# Designing an antibody against a Tsukamurella acyl carrier protein

One lysine stands out at this site on the acyl carrier protein from Tsukamurella. It sits in a helix, and all three heavy-chain binding loops (CDRs) of the starting antibody Fv touch it. Nearby lies a hydrophobic patch of alanine, valine, methionine and phenylalanine.

Target sequence: MEESIREIVARHGRLTRAISEVAGGDDLYSLGLTSHAAVNVMLAIEDRFAIEFPDSDMSKNTFGTMDSIVATVHRLAG

Starting antibody: VH: QVQLVQSGAEVKKPGASVKVSCKASGYTFTDYSMHWVRQAPGQRLEWMGWIDPGSGSTRYSQKFQDRVTITRDTSTTTAYMELSSLRSEDTAVYYCALAWNGIAAEILDIWGQGTMVTVSS VL: DIVMTQSPDSLAVSLGERATINCKSSQSLFFKYKNFNALAWYQQKPGQPPNLLIYWGSTRASGVPDRFSGSGSGTDFTLTISSLQAEDVAVYYCHQALDEPWTFGGGTKVEIK

Here is the predicted structure of the unmutated complex.
Amino acid sequence: MEESIREIVARHGRLTRAISEVAGGDDLYSLGLTSHAAVNVMLAIEDRFAIEFPDSDMSKNTFGTMDSIVATVHRLAG
Amino acid sequence: QVQLVQSGAEVKKPGASVKVSCKASGYTFTDYSMHWVRQAPGQRLEWMGWIDPGSGSTRYSQKFQDRVTITRDTSTTTAYMELSSLRSEDTAVYYCALAWNGIAAEILDIWGQGTMVTVSS
Amino acid sequence: DIVMTQSPDSLAVSLGERATINCKSSQSLFFKYKNFNALAWYQQKPGQPPNLLIYWGSTRASGVPDRFSGSGSGTDFTLTISSLQAEDVAVYYCHQALDEPWTFGGGTKVEIK
């Protein structure tokens, strides 16, 4: 699961750092994740894992770190 | 009742810095993102950046990225915008504004009263 | 940057008559996954902060009178005041919230003729 999510973030996140250099707690917004890029990451995750993010999970906090994205997807897919 | 109360007007010289505060009340501070928007006299509004008050994460407009710092203090429910290396063209009213915390299409619903910053020699 | 262009720059309308303000964006503001446009309209009176009128292209904010309506989609948007009142004298701004930096139109000053 996490490896797939990291691939999606690398493809759509437009980060200034290679995903292999991104720790789970690193602030993705400071690494270049824009609102538009975060939406693209979310939509790619929805497609890959056949899930829908509820409005309550469509927050800045959810997409702020790899750890928060993975935890949210784990909860929604479980 | 939701309120944003900003610090008072400032007069600064070129090269100085200004730090504007925005005290929030009447809601759960972390439920909304805080945006800073300025308006020079007779000109359009200009977005400067946002802060997620829960995490402290920020994004800045590229125009201001080298000179602006947005922070918050969750214990006092206060956000701050600091603009450094001031120039005469930074003379403007600076607003804080709230949006429901979301990753896209945010709506700036509640605005502070504005803080006039005048930069003159 | 998404460029927001408003027309006209100023508009004089008789009391009770229709005022029409146009806004064009340099790229589509349509957010297809939620089926709305990331476009808002604000009213600003002298010495006051902006006041939200319309969001998502056509949704009226709470407490905004029925005479205000938003229409359009994609790149072309319109704010209509169906029967201008004296208290509607203000500058009106469109605003896109699709992509950073969030940008505003140049404004349209509405006056009573």

Every structure and binding effect described here is a computational prediction rather than a measurement. Numbering is sequential along each chain. Antibody residues are marked heavy-chain or light-chain, and unmarked residues belong to the target. Each design modifies the current lead, initially the starting antibody.

## 1. Heavy-chain N101V + light-chain F31L + light-chain Y33F

Heavy-chain Asn101 in CDR-H3 hydrogen-bonds to the Lys60 backbone, while light-chain Phe31 and Tyr33 in CDR-L1 touch Val39 and Leu43, respectively. The predicted affinity conferred by these substitutions trails far behind that of the current lead. No reliable binding arrangement emerges, so contacts cannot show which change is responsible.

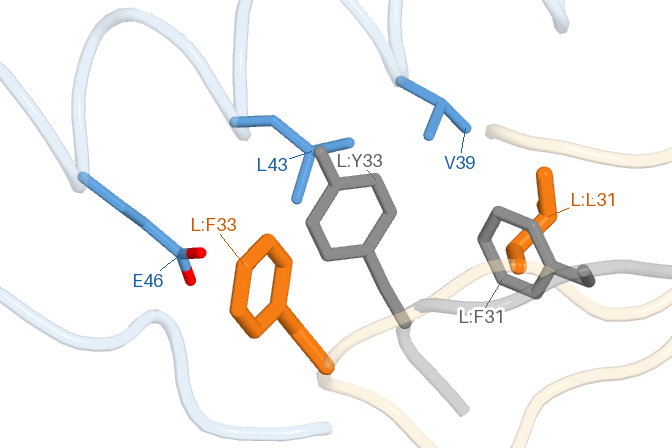
Light-chain Y33F + F31L near target Val39, Leu43 and Glu46, with old side chains gray, new ones orange and target residues blue. Dashes in these pictures mark polar contacts in a single prediction; the text counts only contacts that most of the models share.

## 2. Heavy-chain S33Q + heavy-chain I103V + light-chain D99F

Heavy-chain Ser33 in CDR-H1 touches Lys60, heavy-chain Ile103 in CDR-H3 covers the hydrophobic patch, and light-chain Asp99 in CDR-L3 meets His36. Modelled binding moves sharply downward, and the docking becomes uncertain. Crowding by the two larger residues or a gap left by valine could contribute.

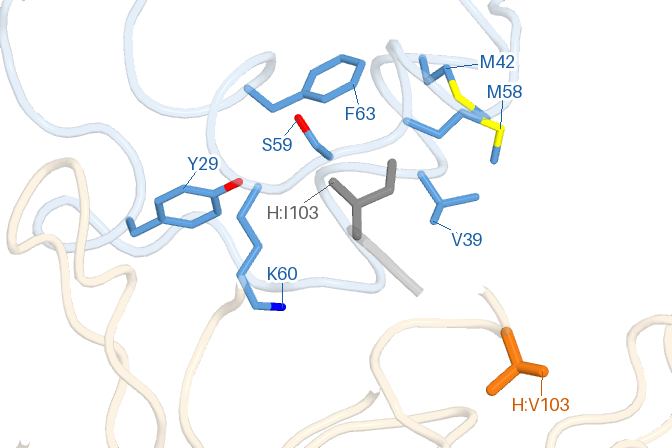
Heavy-chain I103V, laid onto the earlier pose, near target Val39, Met42, Met58 and Phe63.

## 3. Heavy-chain W100R

Heavy-chain Trp100 in CDR-H3 has no consistent target contact. With W100R, predicted affinity stays about where it was, and the lead is unchanged. Arginine finds no steady partner either. Elsewhere, light-chain Asp99 and Glu100 gain hydrogen bonds along target Thr34 to His36, without evident benefit.

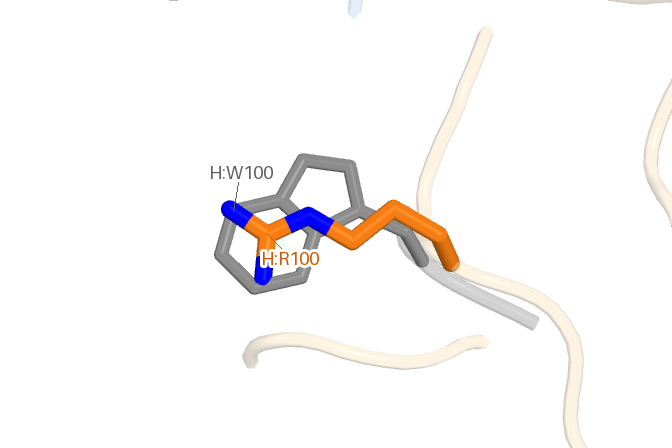
Heavy-chain W100R, with no target residue close enough to draw.

## 4. Heavy-chain S33Y + W50E + G102Q

Heavy-chain Ser33, Trp50 and Gly102 all contact Lys60, the glycine through a backbone hydrogen bond. The tryptophan, in CDR-H2, also rests against Tyr29. The computed affinity is far below the current lead's, with no dependable pose. Adding bulk around the lysine while removing an aromatic wall may disrupt its enclosure.

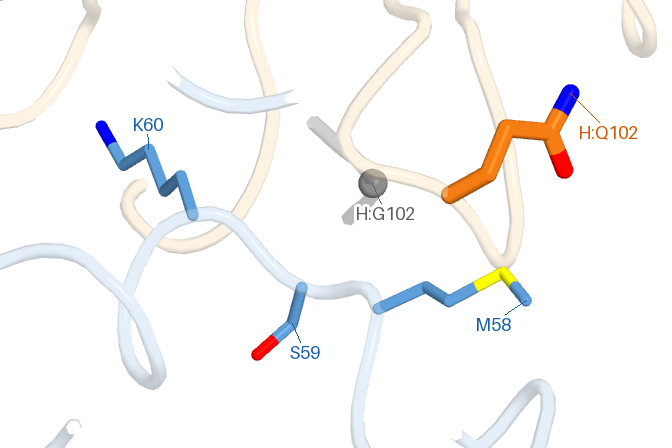
Heavy-chain G102Q beside target Met58, Ser59 and Lys60.

## 5. Heavy-chain R59K + heavy-chain W100R + light-chain F36I

Heavy-chain Arg59 in CDR-H2 lies against Tyr29 and hydrogen-bonds to its backbone. Heavy-chain Trp100 and light-chain Phe36 lack steady target contacts. Per the model, binding moves upward, making this the current lead.

The new lysine bonds to the backbones of both Tyr29 and Leu33, and light-chain Asp99 bonds to Thr34, Ser35 and His36. Heavy-chain Ile103 loses Ser59. The extra backbone bonds may help, but design 3 gains similar light-chain bonds to no effect, and no single substitution can take the credit.

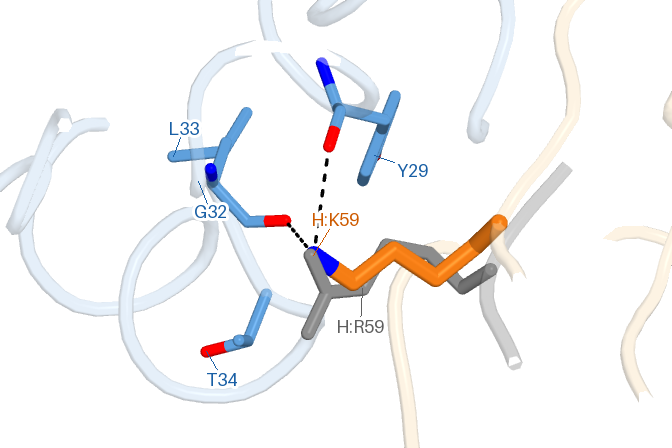
Heavy-chain R59K near target Tyr29, Gly32, Leu33 and Thr34.

## 6. Light-chain K34R

Light-chain Lys34 in CDR-L1 only grazes Met58 in this lead. With K34R, predicted affinity falls steeply. Arginine forms a salt bridge with Glu46 and a hydrogen bond to the Phe53 backbone, attractive contacts that do not explain the loss.

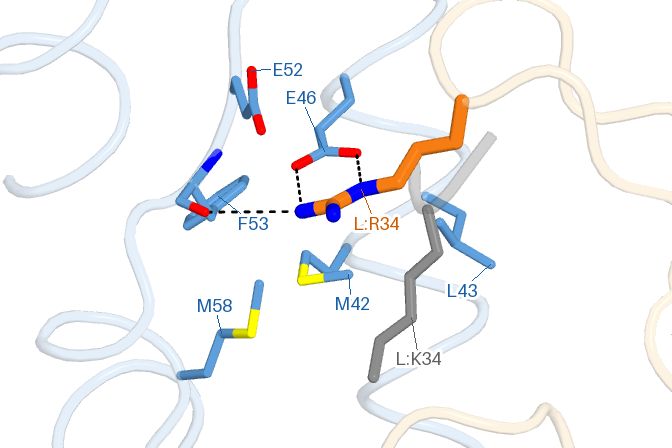
Light-chain K34R near target Glu46, Phe53 and Met58, with the old binder laid onto the new pose.

## 7. Heavy-chain A104I

Heavy-chain Ala104 in CDR-H3 scarcely reaches Ser35 and Val39. The predicted affinity conferred by A104I exceeds that of the current lead, so the substitution is kept. Isoleucine rests against Val39, while neighbouring heavy-chain Ile103 gains Lys60 but loses Met42 and its hydrogen bond to Ser35. The larger side chain probably covers the hydrophobic surface better.

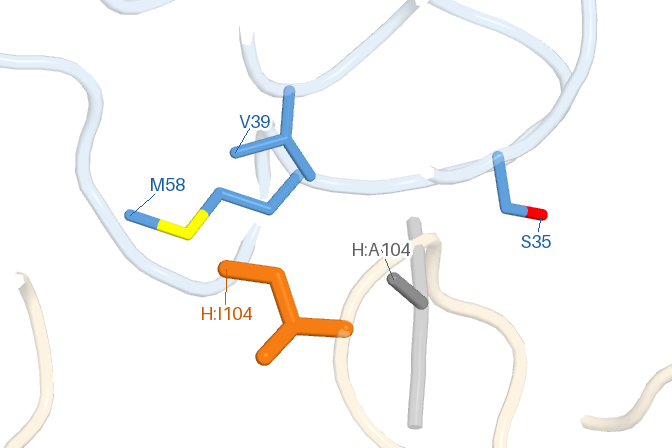
Heavy-chain A104I beside target Ser35, Val39 and Met58.

## 8. Heavy-chain K59Y + light-chain Y33N + light-chain E100K

Heavy-chain Lys59 bonds to the target backbone. Light-chain Tyr33 touches Met42, Leu43 and Met58 and hydrogen-bonds to Glu46, while light-chain Glu100 in CDR-L3 bonds to Ser35. Modelled binding moves far downward, and the antibody cannot be placed reliably. Disturbing three hydrogen-bonding positions, one by charge reversal, is a plausible cause.

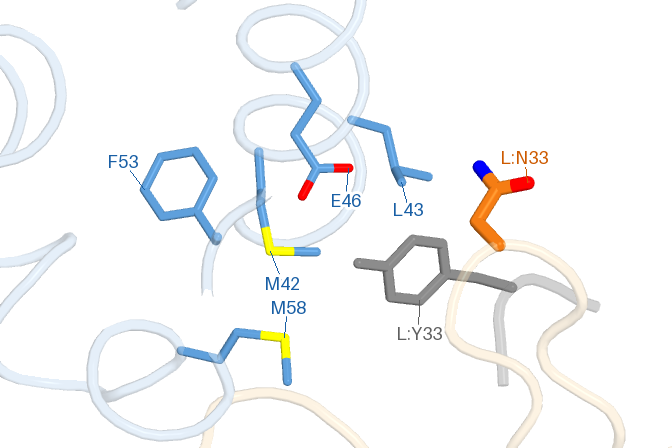
Light-chain Y33N near target Met42, Leu43, Glu46 and Met58.

## 9. Heavy-chain K59R + light-chain L98Y + light-chain D99N

Heavy-chain Lys59 bridges Tyr29 and Leu33, light-chain Leu98 brushes His36, and light-chain Asp99 bonds to Thr34 and the backbones of Ser35 and His36. With these substitutions, expected affinity falls greatly. Arginine and asparagine make only glancing contacts, and tyrosine makes no lasting one. The lost hydrogen bonds likely matter, since a neutral amide is a poorer partner for backbone NH groups than a carboxylate.

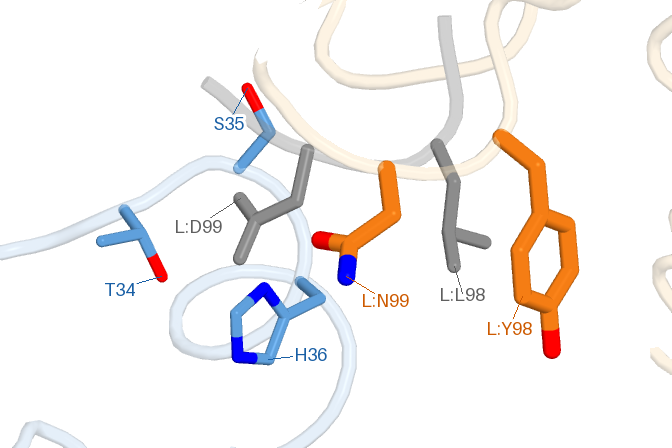
Light-chain D99N + L98Y beside target Thr34, Ser35 and His36.

## 10. Heavy-chain N101E

Heavy-chain Asn101 touches Lys60 and bonds to its backbone. The computed affinity conferred by N101E trails the current lead's by a wide margin. Glutamate holds no steady contact, and heavy-chain Ile103 loses Ala38 and Lys60. Offering the lysine an opposite charge apparently cannot replace asparagine's fit against the backbone.

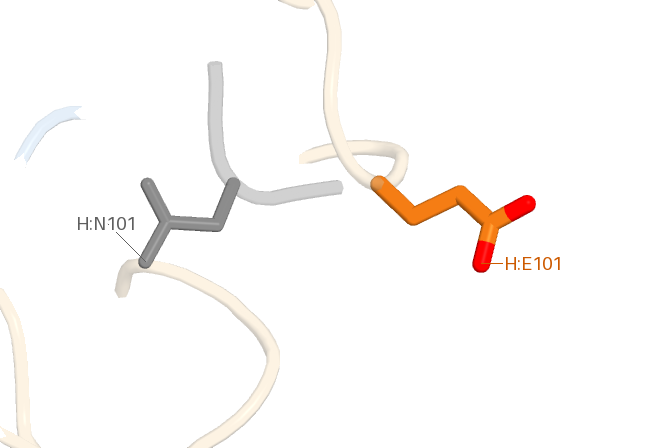
Heavy-chain N101E, with the old binder laid onto the new pose and no target residue near enough to draw.

## 11. Heavy-chain D31S + heavy-chain G102T + light-chain K34R

Heavy-chain Asp31 in CDR-H1 has no steady target partner, and the heavy-chain Gly102 backbone bonds to Lys60. Light-chain Lys34 now forms a salt bridge with Asp55 and touches Met58. Per the model, binding moves upward, and all three substitutions are carried forward.

Serine stays out of contact, threonine skims Met58 through Lys60, and arginine keeps lysine's partners. Heavy-chain Asn101 gains Ser59, while heavy-chain Ile103 loses Lys60 and heavy-chain Ile104 loses Val39. These exchanges do not clearly explain the gain. In design 6 the same arginine pairs with Glu46, so its effect may depend on its surroundings.

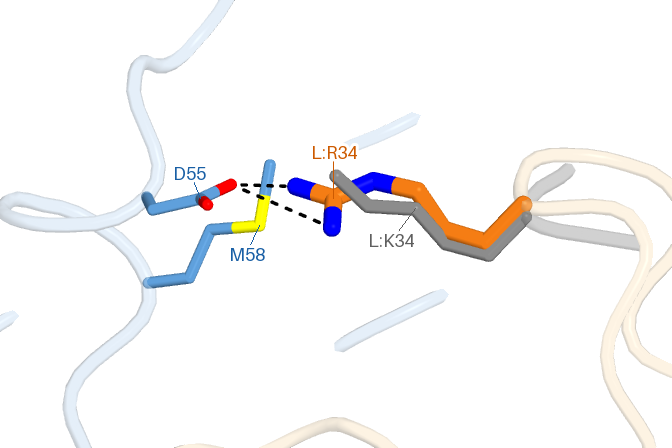
Light-chain K34R beside target Asp55 and Met58.

## 12. Heavy-chain S33A + T102G + I103S

Heavy-chain Ser33 touches Lys60, which heavy-chain Thr102 grazes. Heavy-chain Ile103 sits against Ala38, Val39, Met58 and Phe63. With these substitutions, predicted affinity falls sharply, leaving no trustworthy pose. Earlier leads accommodate the glycine, so a small polar serine on the hydrophobic patch is a likelier cause, though it is not tested alone.

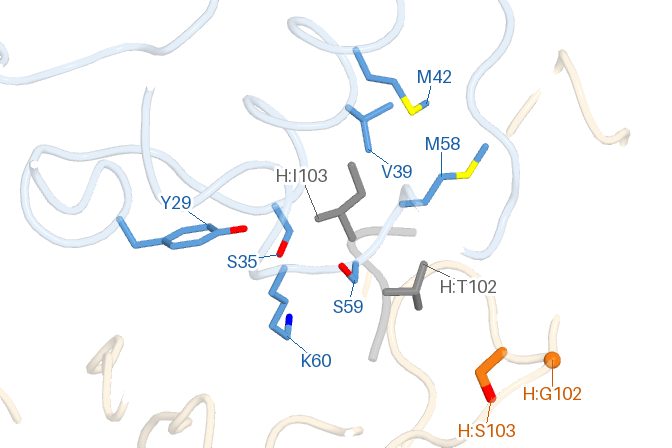
Heavy-chain I103S + T102G, laid onto the earlier pose, near target Val39, Met58 and Lys60.

## 13. Heavy-chain S55N + heavy-chain K59G + light-chain D99E

Heavy-chain Ser55 in CDR-H2 lacks a steady contact, whereas heavy-chain Lys59 makes two backbone bonds. Light-chain Asp99 now pairs with Arg14 as well as bonding along Thr34 to His36. The modelled affinity is far below the current lead's, and the docking is unresolved. Glycine cannot supply lysine's side-chain bonds, and glutamate may be too long for aspartate's network.

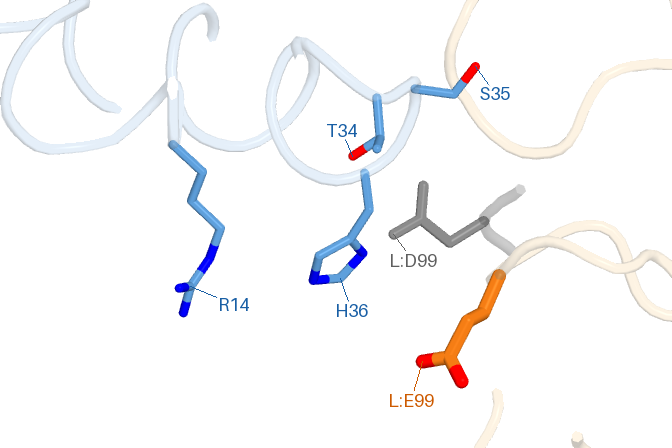
Light-chain D99E near target Arg14, Thr34, Ser35 and His36.

## 14. Light-chain A97S

Light-chain Ala97 in CDR-L3 makes no persistent target contact. Predicted binding moves neither clearly up nor down, and the current lead stands. Serine also stays out of contact, which may explain the tolerance. Heavy-chain Ile103 regains Lys60, while heavy-chain Asn101 loses Ser59.

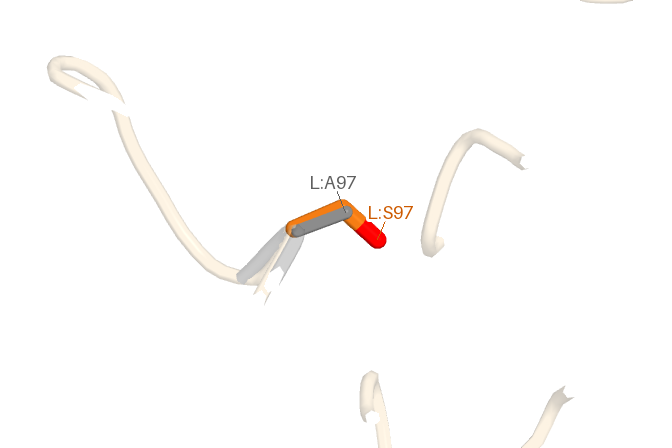
Light-chain A97S, with no target residue within drawing range.

## 15. Heavy-chain D52Y + heavy-chain I103W + light-chain E100Y

Heavy-chain Asp52 in CDR-H2 flanks Lys60, heavy-chain Ile103 occupies the hydrophobic patch, and light-chain Glu100 bonds to Ser35. With these substitutions, computed affinity falls a long way.

Tryptophan touches more residues and bonds to Tyr29, and heavy-chain Tyr52 reaches Asn61. However, hydrogen bonds to Ser35 and the backbones of Tyr29, Met58 and Lys60 disappear. The added bulk probably costs more in polar fit than it returns in packing.

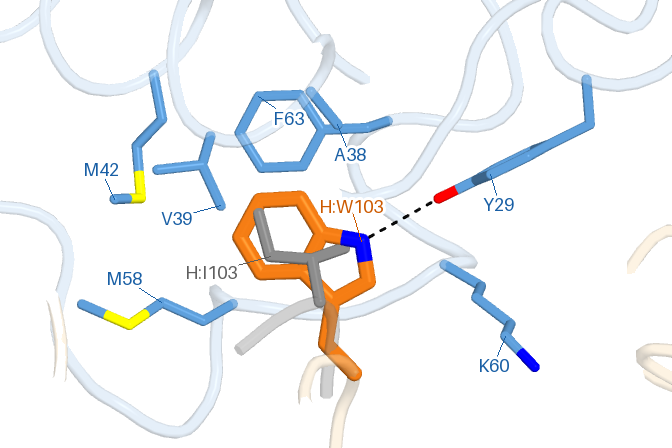
Heavy-chain I103W among target Tyr29, Val39, Met42, Met58 and Phe63.

## What the predictions favor

Design 11 is the best overall, with predicted binding far stronger than the starting antibody's. It carries heavy-chain D31S + R59K + W100R + G102T + A104I and light-chain K34R + F36I.

Final antibody: VH: QVQLVQSGAEVKKPGASVKVSCKASGYTFTSYSMHWVRQAPGQRLEWMGWIDPGSGSTKYSQKFQDRVTITRDTSTTTAYMELSSLRSEDTAVYYCALARNTIIAEILDIWGQGTMVTVSS VL: DIVMTQSPDSLAVSLGERATINCKSSQSLFFKYRNINALAWYQQKPGQPPNLLIYWGSTRASGVPDRFSGSGSGTDFTLTISSLQAEDVAVYYCHQALDEPWTFGGGTKVEIK

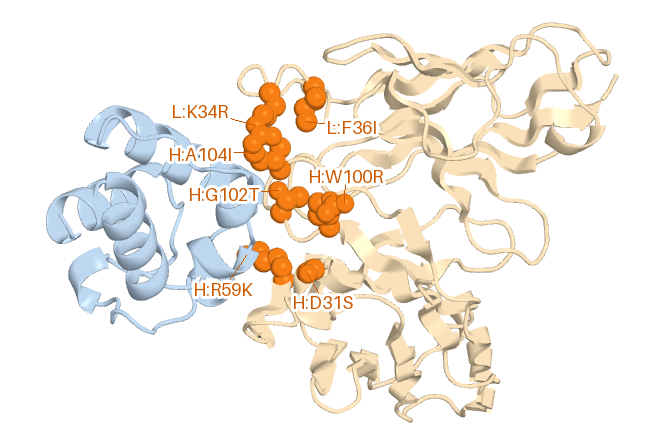
The final complex, with the target pale blue, the antibody pale orange and side chains that differ from the start as orange spheres.

The predictions favor enclosing target Lys60 with small heavy-chain Ser33, aromatic heavy-chain Trp50 and acidic heavy-chain Asp52 and Glu106, while heavy-chain Asn101 offers an amide to its backbone. The hydrophobic surface around Val39 and Met58 suits isoleucines at heavy-chain 103 and 104, with light-chain Tyr33 adding a ring and a hydrogen bond to Glu46.

Around this core, the preferred designs use heavy-chain Lys59 to reach the Tyr29 and Leu33 backbones, acidic light-chain Asp99 and Glu100 to engage Thr34 through His36, and a basic residue at light-chain 34 facing Asp55.

The predictions discourage glutamate at heavy-chain 101 and assuming that lysine and arginine are interchangeable. Less certainly, because those substitutions come in groups, they also argue against resizing heavy-chain Ile103, crowding Lys60, replacing the two light-chain acids, or trading backbone hydrogen bonds for bulk.